The target was an MxaD family protein from Actinomycetes.

Target sequence: MRVTETCVIRTTPDAVWKVGGDTANVADWIPALEKSHQHGDLRYATFANGGGEATERIVHHDDPQRSYTYEYVSGPLPLSFYSSTFTVNDHPEGAEVVWSAEFASTSPESEPELAEAITDIYRSALVELANRTQ

Starting minibinder: SRAFQRVLEAAVERIRRTLEEETVESARRFLRALIRKLRTRRAVRELFGPDRIREFHGQLWLDFLIFTHAAVQRDLRDGNGAFLRRQRRAAQ

Structure prediction before any mutation:
Amino acid sequence: MRVTETCVIRTTPDAVWKVGGDTANVADWIPALEKSHQHGDLRYATFANGGGEATERIVHHDDPQRSYTYEYVSGPLPLSFYSSTFTVNDHPEGAEVVWSAEFASTSPESEPELAEAITDIYRSALVELANRTQ
Amino acid sequence: SRAFQRVLEAAVERIRRTLEEETVESARRFLRALIRKLRTRRAVRELFGPDRIREFHGQLWLDFLIFTHAAVQRDLRDGNGAFLRRQRRAAQ
């Protein structure tokens, strides 16, 4: 399955990227996360409410293009794979964020709920990113 | 707000108990009904706003997925099979 969320933030792409592209500190603006840290290309993100820790790999990080791609390695979610790209584009009114994931569940019955969870998490996170950068 | 956090905590507790005593499908139905109520109630939308309601939905589905996955993994690891058999019976 695929989920894509976009928003326009009324500030510079560099200002948005300074927060959104700081891969180690995503818990600062993603409400579903309690803590995050990174060592090399591995990011460790702890879900709120005792949800446990996910390990993700940053597989591509390009500051000039304001884009990074990451993959789910392990954690508490029923994911067989997850690859997500976060990009900040130029926009006439400021910056355009495009956040797109491809994924599959280890339990096919859970794919609709995964898609709903990822969609809602991305949307609420983008609201917070806008609040922190505008 | 404290009211928002209490609703979240009560929903999470209900999910956990429903998975222990009933089925994954029962927990899914409970969450869908709760989310529909939160989206359609004017008083809720005015009190919390659309951004907070989206955060609430994301957290609830995330917790549902985490607890369900943990229950499956525990059943497979411990070899009991009772949880998985209960799900199959409910899905017939």

All structures and binding outcomes here were predicted by computer rather than measured.

## Step 1: Leu8, Glu55 and Phe64

The first step combined three binder edits: Leu8 to Gln in helix 1, and Glu55 to Thr and Phe64 to Lys in helix 4. The old residues only grazed the target: Leu8 at Asn49, Glu55 at Pro31 and Ser124, and Phe64 at Glu113.

In the model, these edits appeared to leave the design far worse at binding, and they were dropped. No reliable pose emerged. Losing two hydrophobic side chains may have unsettled the binder's fold, but no single edit could be blamed.

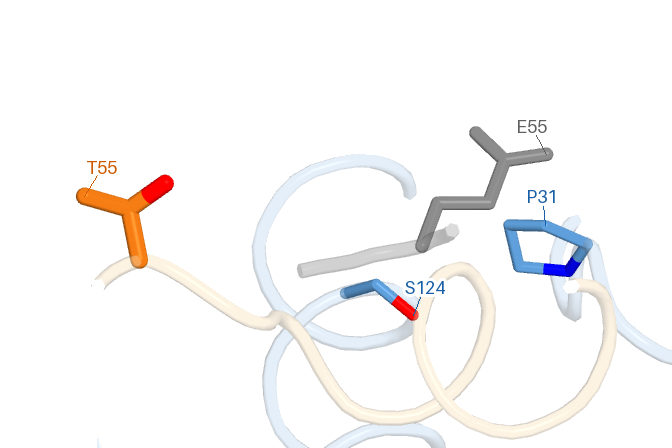
Glu55 to Thr, overlaid on the earlier pose, with the old side chain gray, the new one orange, and target Pro31 and Ser124 blue. Throughout, dashed lines are the polar contacts of just the one model drawn; the description keeps to bonds found in a majority of the models.

## Step 2: Gln59

Next came Gln59 to Lys in helix 4, where the glutamine brushed target Asn49. The edit appeared inconsequential for predicted binding and was not kept. Lysine only skimmed target Pro31, Ala48 and Asn49, none of which offered an opposite charge.

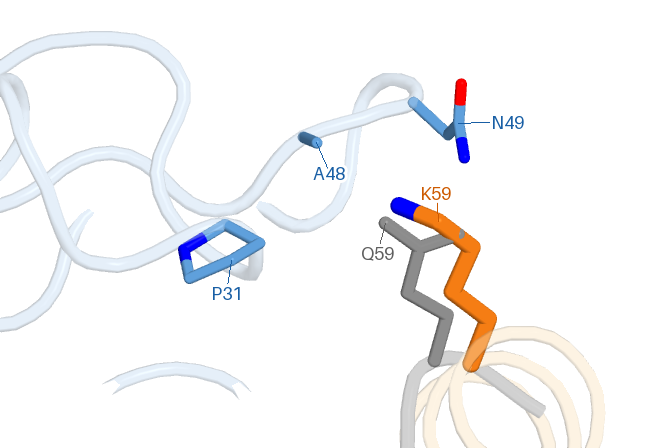
Gln59 to Lys beside target Pro31, Ala48 and Asn49.

## Step 3: Trp61

This step changed Trp61 to Arg in helix 4. The tryptophan lay against target Glu113, Glu116 and Ala117, with a hydrogen bond to Glu116.

The variant looked like a better binder in the prediction and became the best design so far. Arginine still packed against target Glu116 and Ala117, and formed salt bridges with Glu116 and Asp120. A long, positive side chain probably suited this acidic helix better than an aromatic ring. Binder Gln59 and Asp63 also gained hydrogen bonds to target Asn49, while binder His69 lost contact with target Pro76.

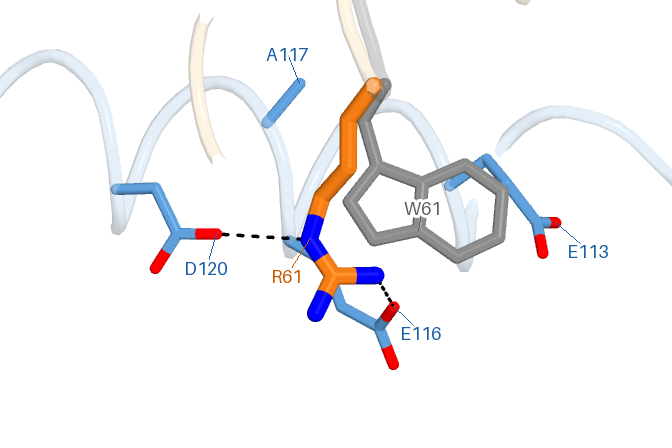
Trp61 to Arg with target Glu113, Glu116, Ala117 and Asp120.

## Step 4: Arg32

In helix 2, Arg32 to Met replaced a residue that formed a salt bridge with target Glu113. The edit was predicted to be neutral for binding and was set aside. Methionine made no lasting contact, and binder Phe64 and Leu65 lost their packing against target Glu113 and Pro78, respectively. The bridge seemed dispensable, perhaps because water competes well for surface charges.

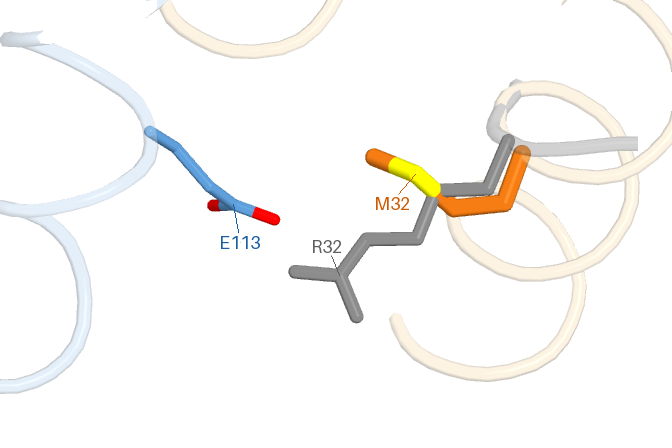
Arg32 to Met near target Glu113.

## Step 5: Leu62

Leu62 to Val shortened a helix 4 side chain that rested on the target's hydrophobic Phe47, Leu77 and Ile121. As modelled, it rendered the binder no more or less sticky, so leucine stayed. Valine lost target Leu77 but held Phe47 and Ile121, which was apparently enough.

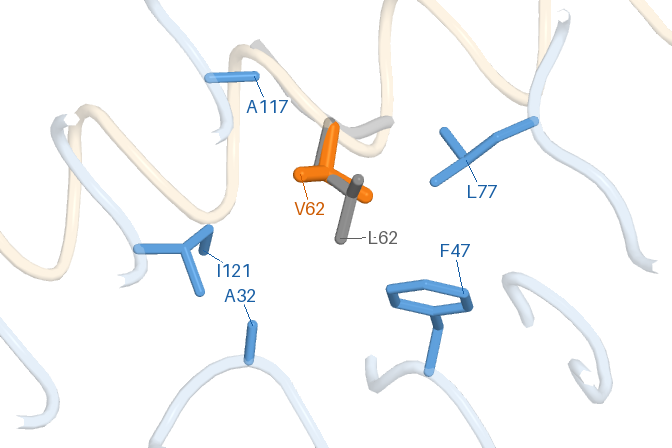
Leu62 to Val among target Ala32, Phe47, Leu77, Ala117 and Ile121.

## Step 6: Arg61

Then came Arg61 to Asn. The arginine packed against target Glu116 and Ala117 and paired with the charges of Glu116 and Asp120. The change hurt predicted binding, and arginine was retained.

Asparagine touched only target Ala117, and binder Gln59 lost its hydrogen bond to target Asn49. Together with the tryptophan comparison, this suggested that charge and reach mattered here.

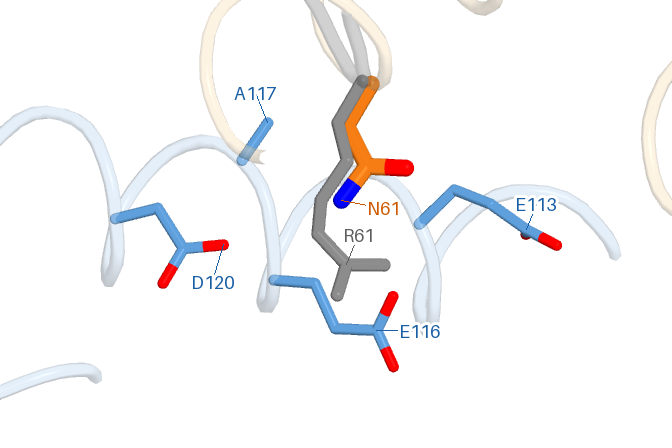
Arg61 to Asn with target Glu113, Glu116, Ala117 and Asp120.

## Step 7: Glu55, Phe67 and His69

Three helix 4 edits came together: Glu55 to Arg, Phe67 to Gln and His69 to Phe. Glu55 had leaned on target Pro31, Phe67 had grazed target Asn49, and His69 had covered target Leu77 and Pro78.

The modelled variant looked far worse at binding than the best design so far and was discarded. It could not be placed reliably on the target, so contacts could not explain the drop or separate the edits.

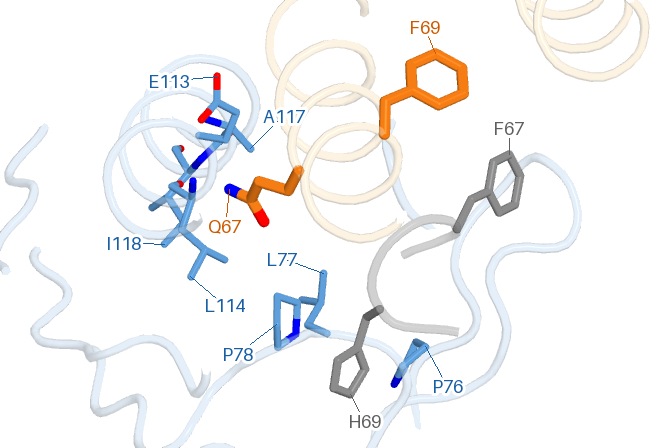
His69 to Phe and Phe67 to Gln, overlaid on the earlier pose, with target Pro76, Leu77, Pro78 and neighbors.

## Step 8: Ser26

Ser26 to Ala removed a hydroxyl from a helix 2 residue with no persistent target contact. It appeared inconsequential for computed binding and was not kept. Alanine also stayed clear of the target, which probably explained the result.

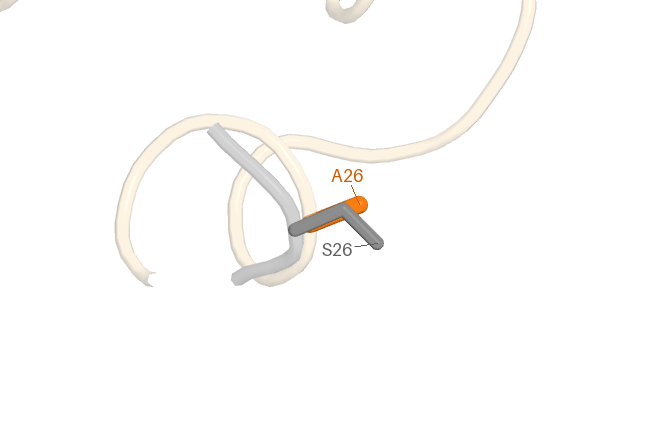
Ser26 to Ala, with no target residue near enough to draw.

## Step 9: Gly58, Leu62 and Leu65

This step combined Gly58 to Leu, Leu62 to Phe and Leu65 to Met along one face of helix 4. Gly58 lightly touched target Asp120 and Ile121. Leu62 sat on target Phe47, Leu77 and Ile121, and Leu65 on target Pro78, Glu113 and Leu114.

In the prediction, this looked like a far worse binder, and the edits were dropped. No dependable pose was found. Added bulk may have held the helix off the target, though the edits' separate effects were unknown.

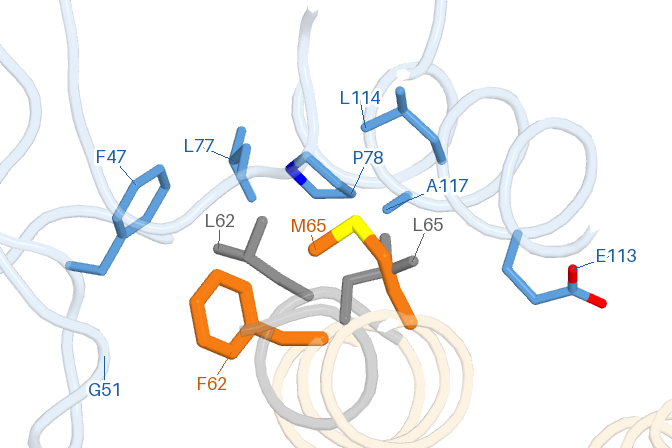
Leu65 to Met and Leu62 to Phe with target residues including Phe47, Leu77, Pro78 and Leu114.

## Step 10: Phe67

Phe67 to His put a more polar ring where the binder just reached target Asn49. The edit was computed to be neutral for binding, and phenylalanine stayed. Histidine had no stable target contact, while target Asn49 exchanged a hydrogen bond with binder Asp63 for one with binder Gln5. Position 67 seemed to contribute little directly.

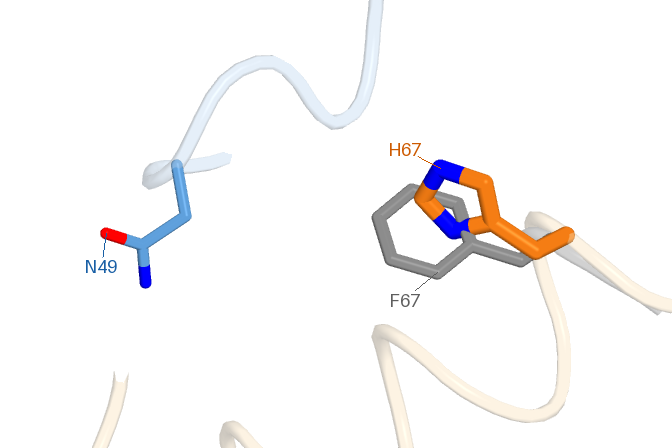
Phe67 to His near target Asn49.

## Step 11: Glu55

Glu55 to Tyr replaced an acid resting on target Pro31. It left the modelled binder about as sticky as before and was not carried forward. Tyrosine rested on the same proline, though binder Gln59 and Asp63 lost their hydrogen bonds to target Asn49. The proline contact apparently needed no negative charge.

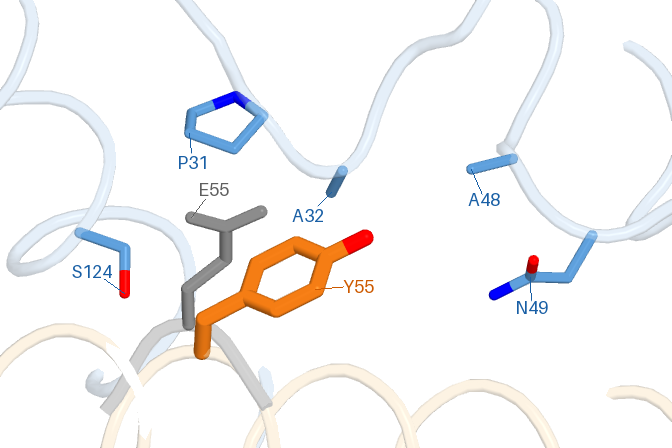
Glu55 to Tyr with target Pro31, Ala32, Ala48, Asn49 and Ser124.

## Step 12: Phe56, His57 and Arg85

Here the edits were Phe56 to Leu and His57 to Ser in helix 4, with Arg85 to Glu in helix 5. Only His57 had even a faint regular contact, with target Asp120.

The combination helped predicted binding and became the best design so far. Ser57 still only brushed target Asp120, and the other two stayed off the interface. Elsewhere, binder Arg28 gained a hydrogen bond to target Ser110, and binder Glu55 a backbone hydrogen bond with target Ser124, while binder Gln59 lost its bond to target Asn49. The benefit may have come from a shift in how the binder sat, and no one edit could be credited.

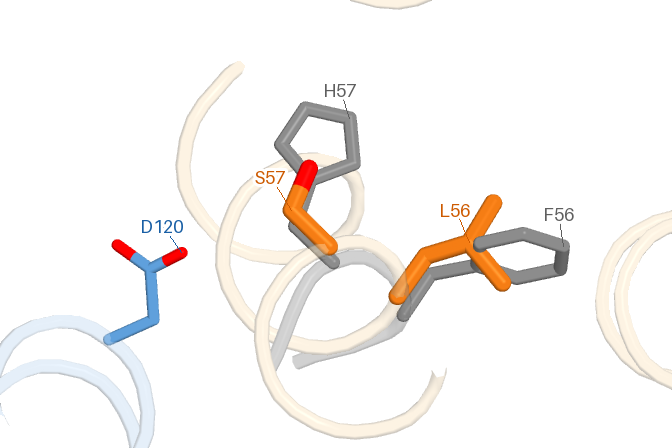
His57 to Ser and Phe56 to Leu with target Asp120.

## Step 13: Asp63

Asp63 to Ala removed a helix 4 carboxylate that by then only grazed target Asn49. In the model, it appeared to leave the design better at binding, and it was carried forward.

Alanine made no consistent target contact itself. However, binder Leu8 and Val12 now packed against target Asn49, and binder Ser57 hydrogen-bonded to target Asp120. The two hydrogen bonds gained in step 12 disappeared, as did the packing of binder Arg28 against target Glu113. A small, uncharged, helix-favoring residue may have let helix 1 settle closer to the target.

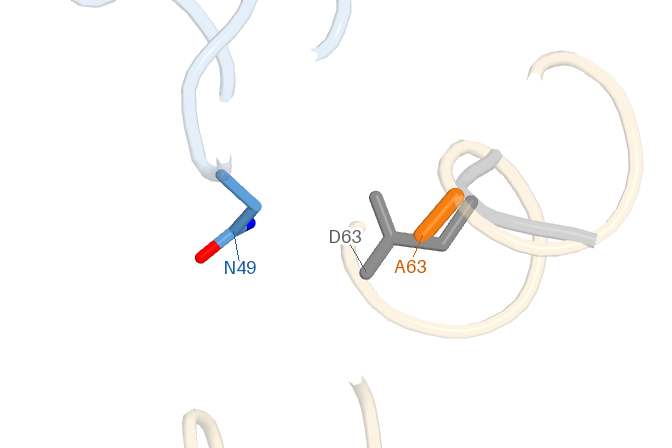
Asp63 to Ala near target Asn49.

## Step 14: Arg54

Next was Arg54 to Gln in helix 4. The arginine lay against target Asp120 and Arg123, close to the latter's positive charge. The edit appeared to matter little for predicted binding, so arginine remained. Glutamine kept both contacts without the like-charge pairing, suggesting that the repulsion had cost little.

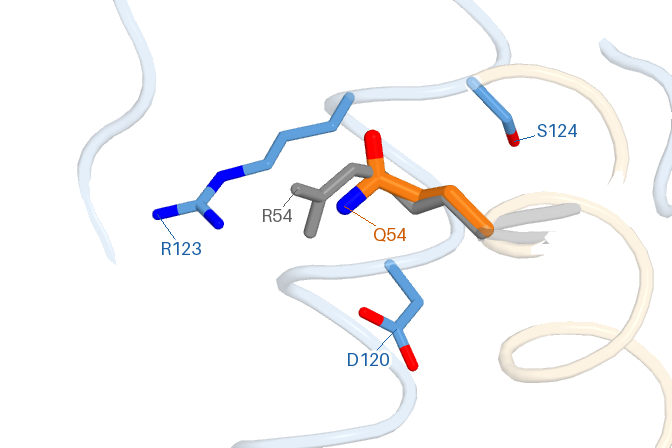
Arg54 to Gln with target Asp120, Arg123 and Ser124.

## Step 15: Leu65

Leu65 to Ile moved the branch point of a side chain nestled against target Pro78, Glu113 and Leu114. The computed variant looked like neither a better nor a worse binder, and leucine stayed. Isoleucine met the same residues, so this patch seemed to accept either hydrophobic shape.

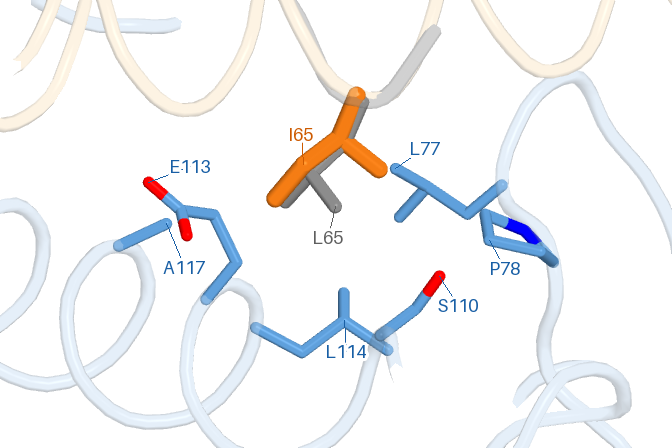
Leu65 to Ile with target residues including Pro78, Glu113 and Leu114.

## Step 16: Leu62

Leu62 to Phe now came alone, enlarging the residue that sat on target Phe47, Leu77 and Ile121. It was neutral for predicted binding and was not kept. The ring preserved those contacts and added target Ala117. Phenylalanine alone therefore seemed unlikely to explain step 9, although the surrounding binder had since changed.

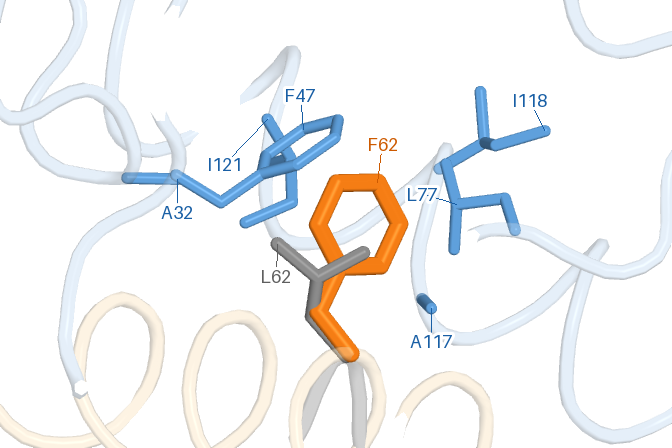
Leu62 to Phe with target residues including Phe47, Leu77, Ala117 and Ile121.

## Step 17: Gln59

Gln59 to Ile replaced a residue that now touched target Ala32 and hydrogen-bonded to target Asn49 and the backbone of target Pro31. The edit rendered the predicted binder no more or less sticky, and glutamine stayed. Isoleucine kept only the Ala32 contact, so those hydrogen bonds probably offered little net benefit.

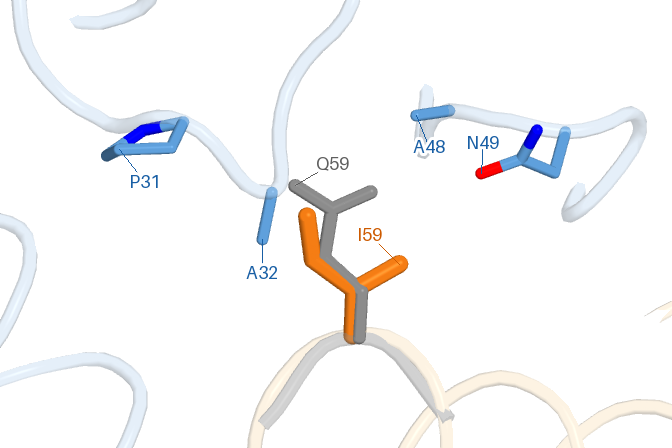
Gln59 to Ile with target Pro31, Ala32, Ala48 and Asn49.

## What the predictions favored

The best design overall came from step 13 and was predicted to bind far better than the start. It carried Trp61 to Arg, Phe56 to Leu, His57 to Ser, Arg85 to Glu and Asp63 to Ala.

Final sequence: SRAFQRVLEAAVERIRRTLEEETVESARRFLRALIRKLRTRRAVRELFGPDRIRELSGQLRLAFLIFTHAAVQRDLRDGNGAFLERQRRAAQ

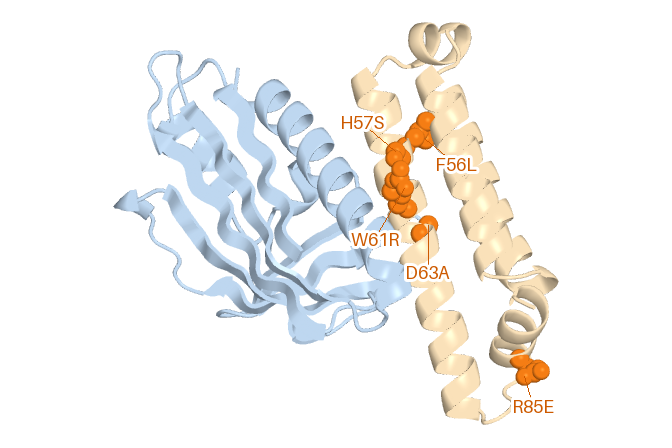
The final complex, with the target pale blue, the binder pale orange, and side chains that differ from the start as orange spheres.

Binder helix 4 carried most of the interface. Its Leu62, Leu65, Ile66 and His69 covered the target's hydrophobic patch around Phe47, Leu77, Pro78, Leu114 and Ile121. Other hydrophobic shapes were tolerated singly, namely valine or phenylalanine at 62 and isoleucine at 65, while Ile66 went untested.

Facing the target's acidic Glu113, Glu116 and Asp120, the predictions favored a long, positive arginine at binder position 61 over tryptophan or asparagine. Near target Asn49, they favored a small, neutral alanine over aspartate at binder position 63. Binder positions 32, 54, 55 and 59 tolerated the single edits tried.

The predictions argued against giving up Arg61, against polar replacements at binder positions 8 and 64 combined with Thr55, and against combining Arg55, Gln67 and Phe69. They also disfavored rebuilding positions 58, 62 and 65 together with more bulk, which left glycine as the cautious choice at 58.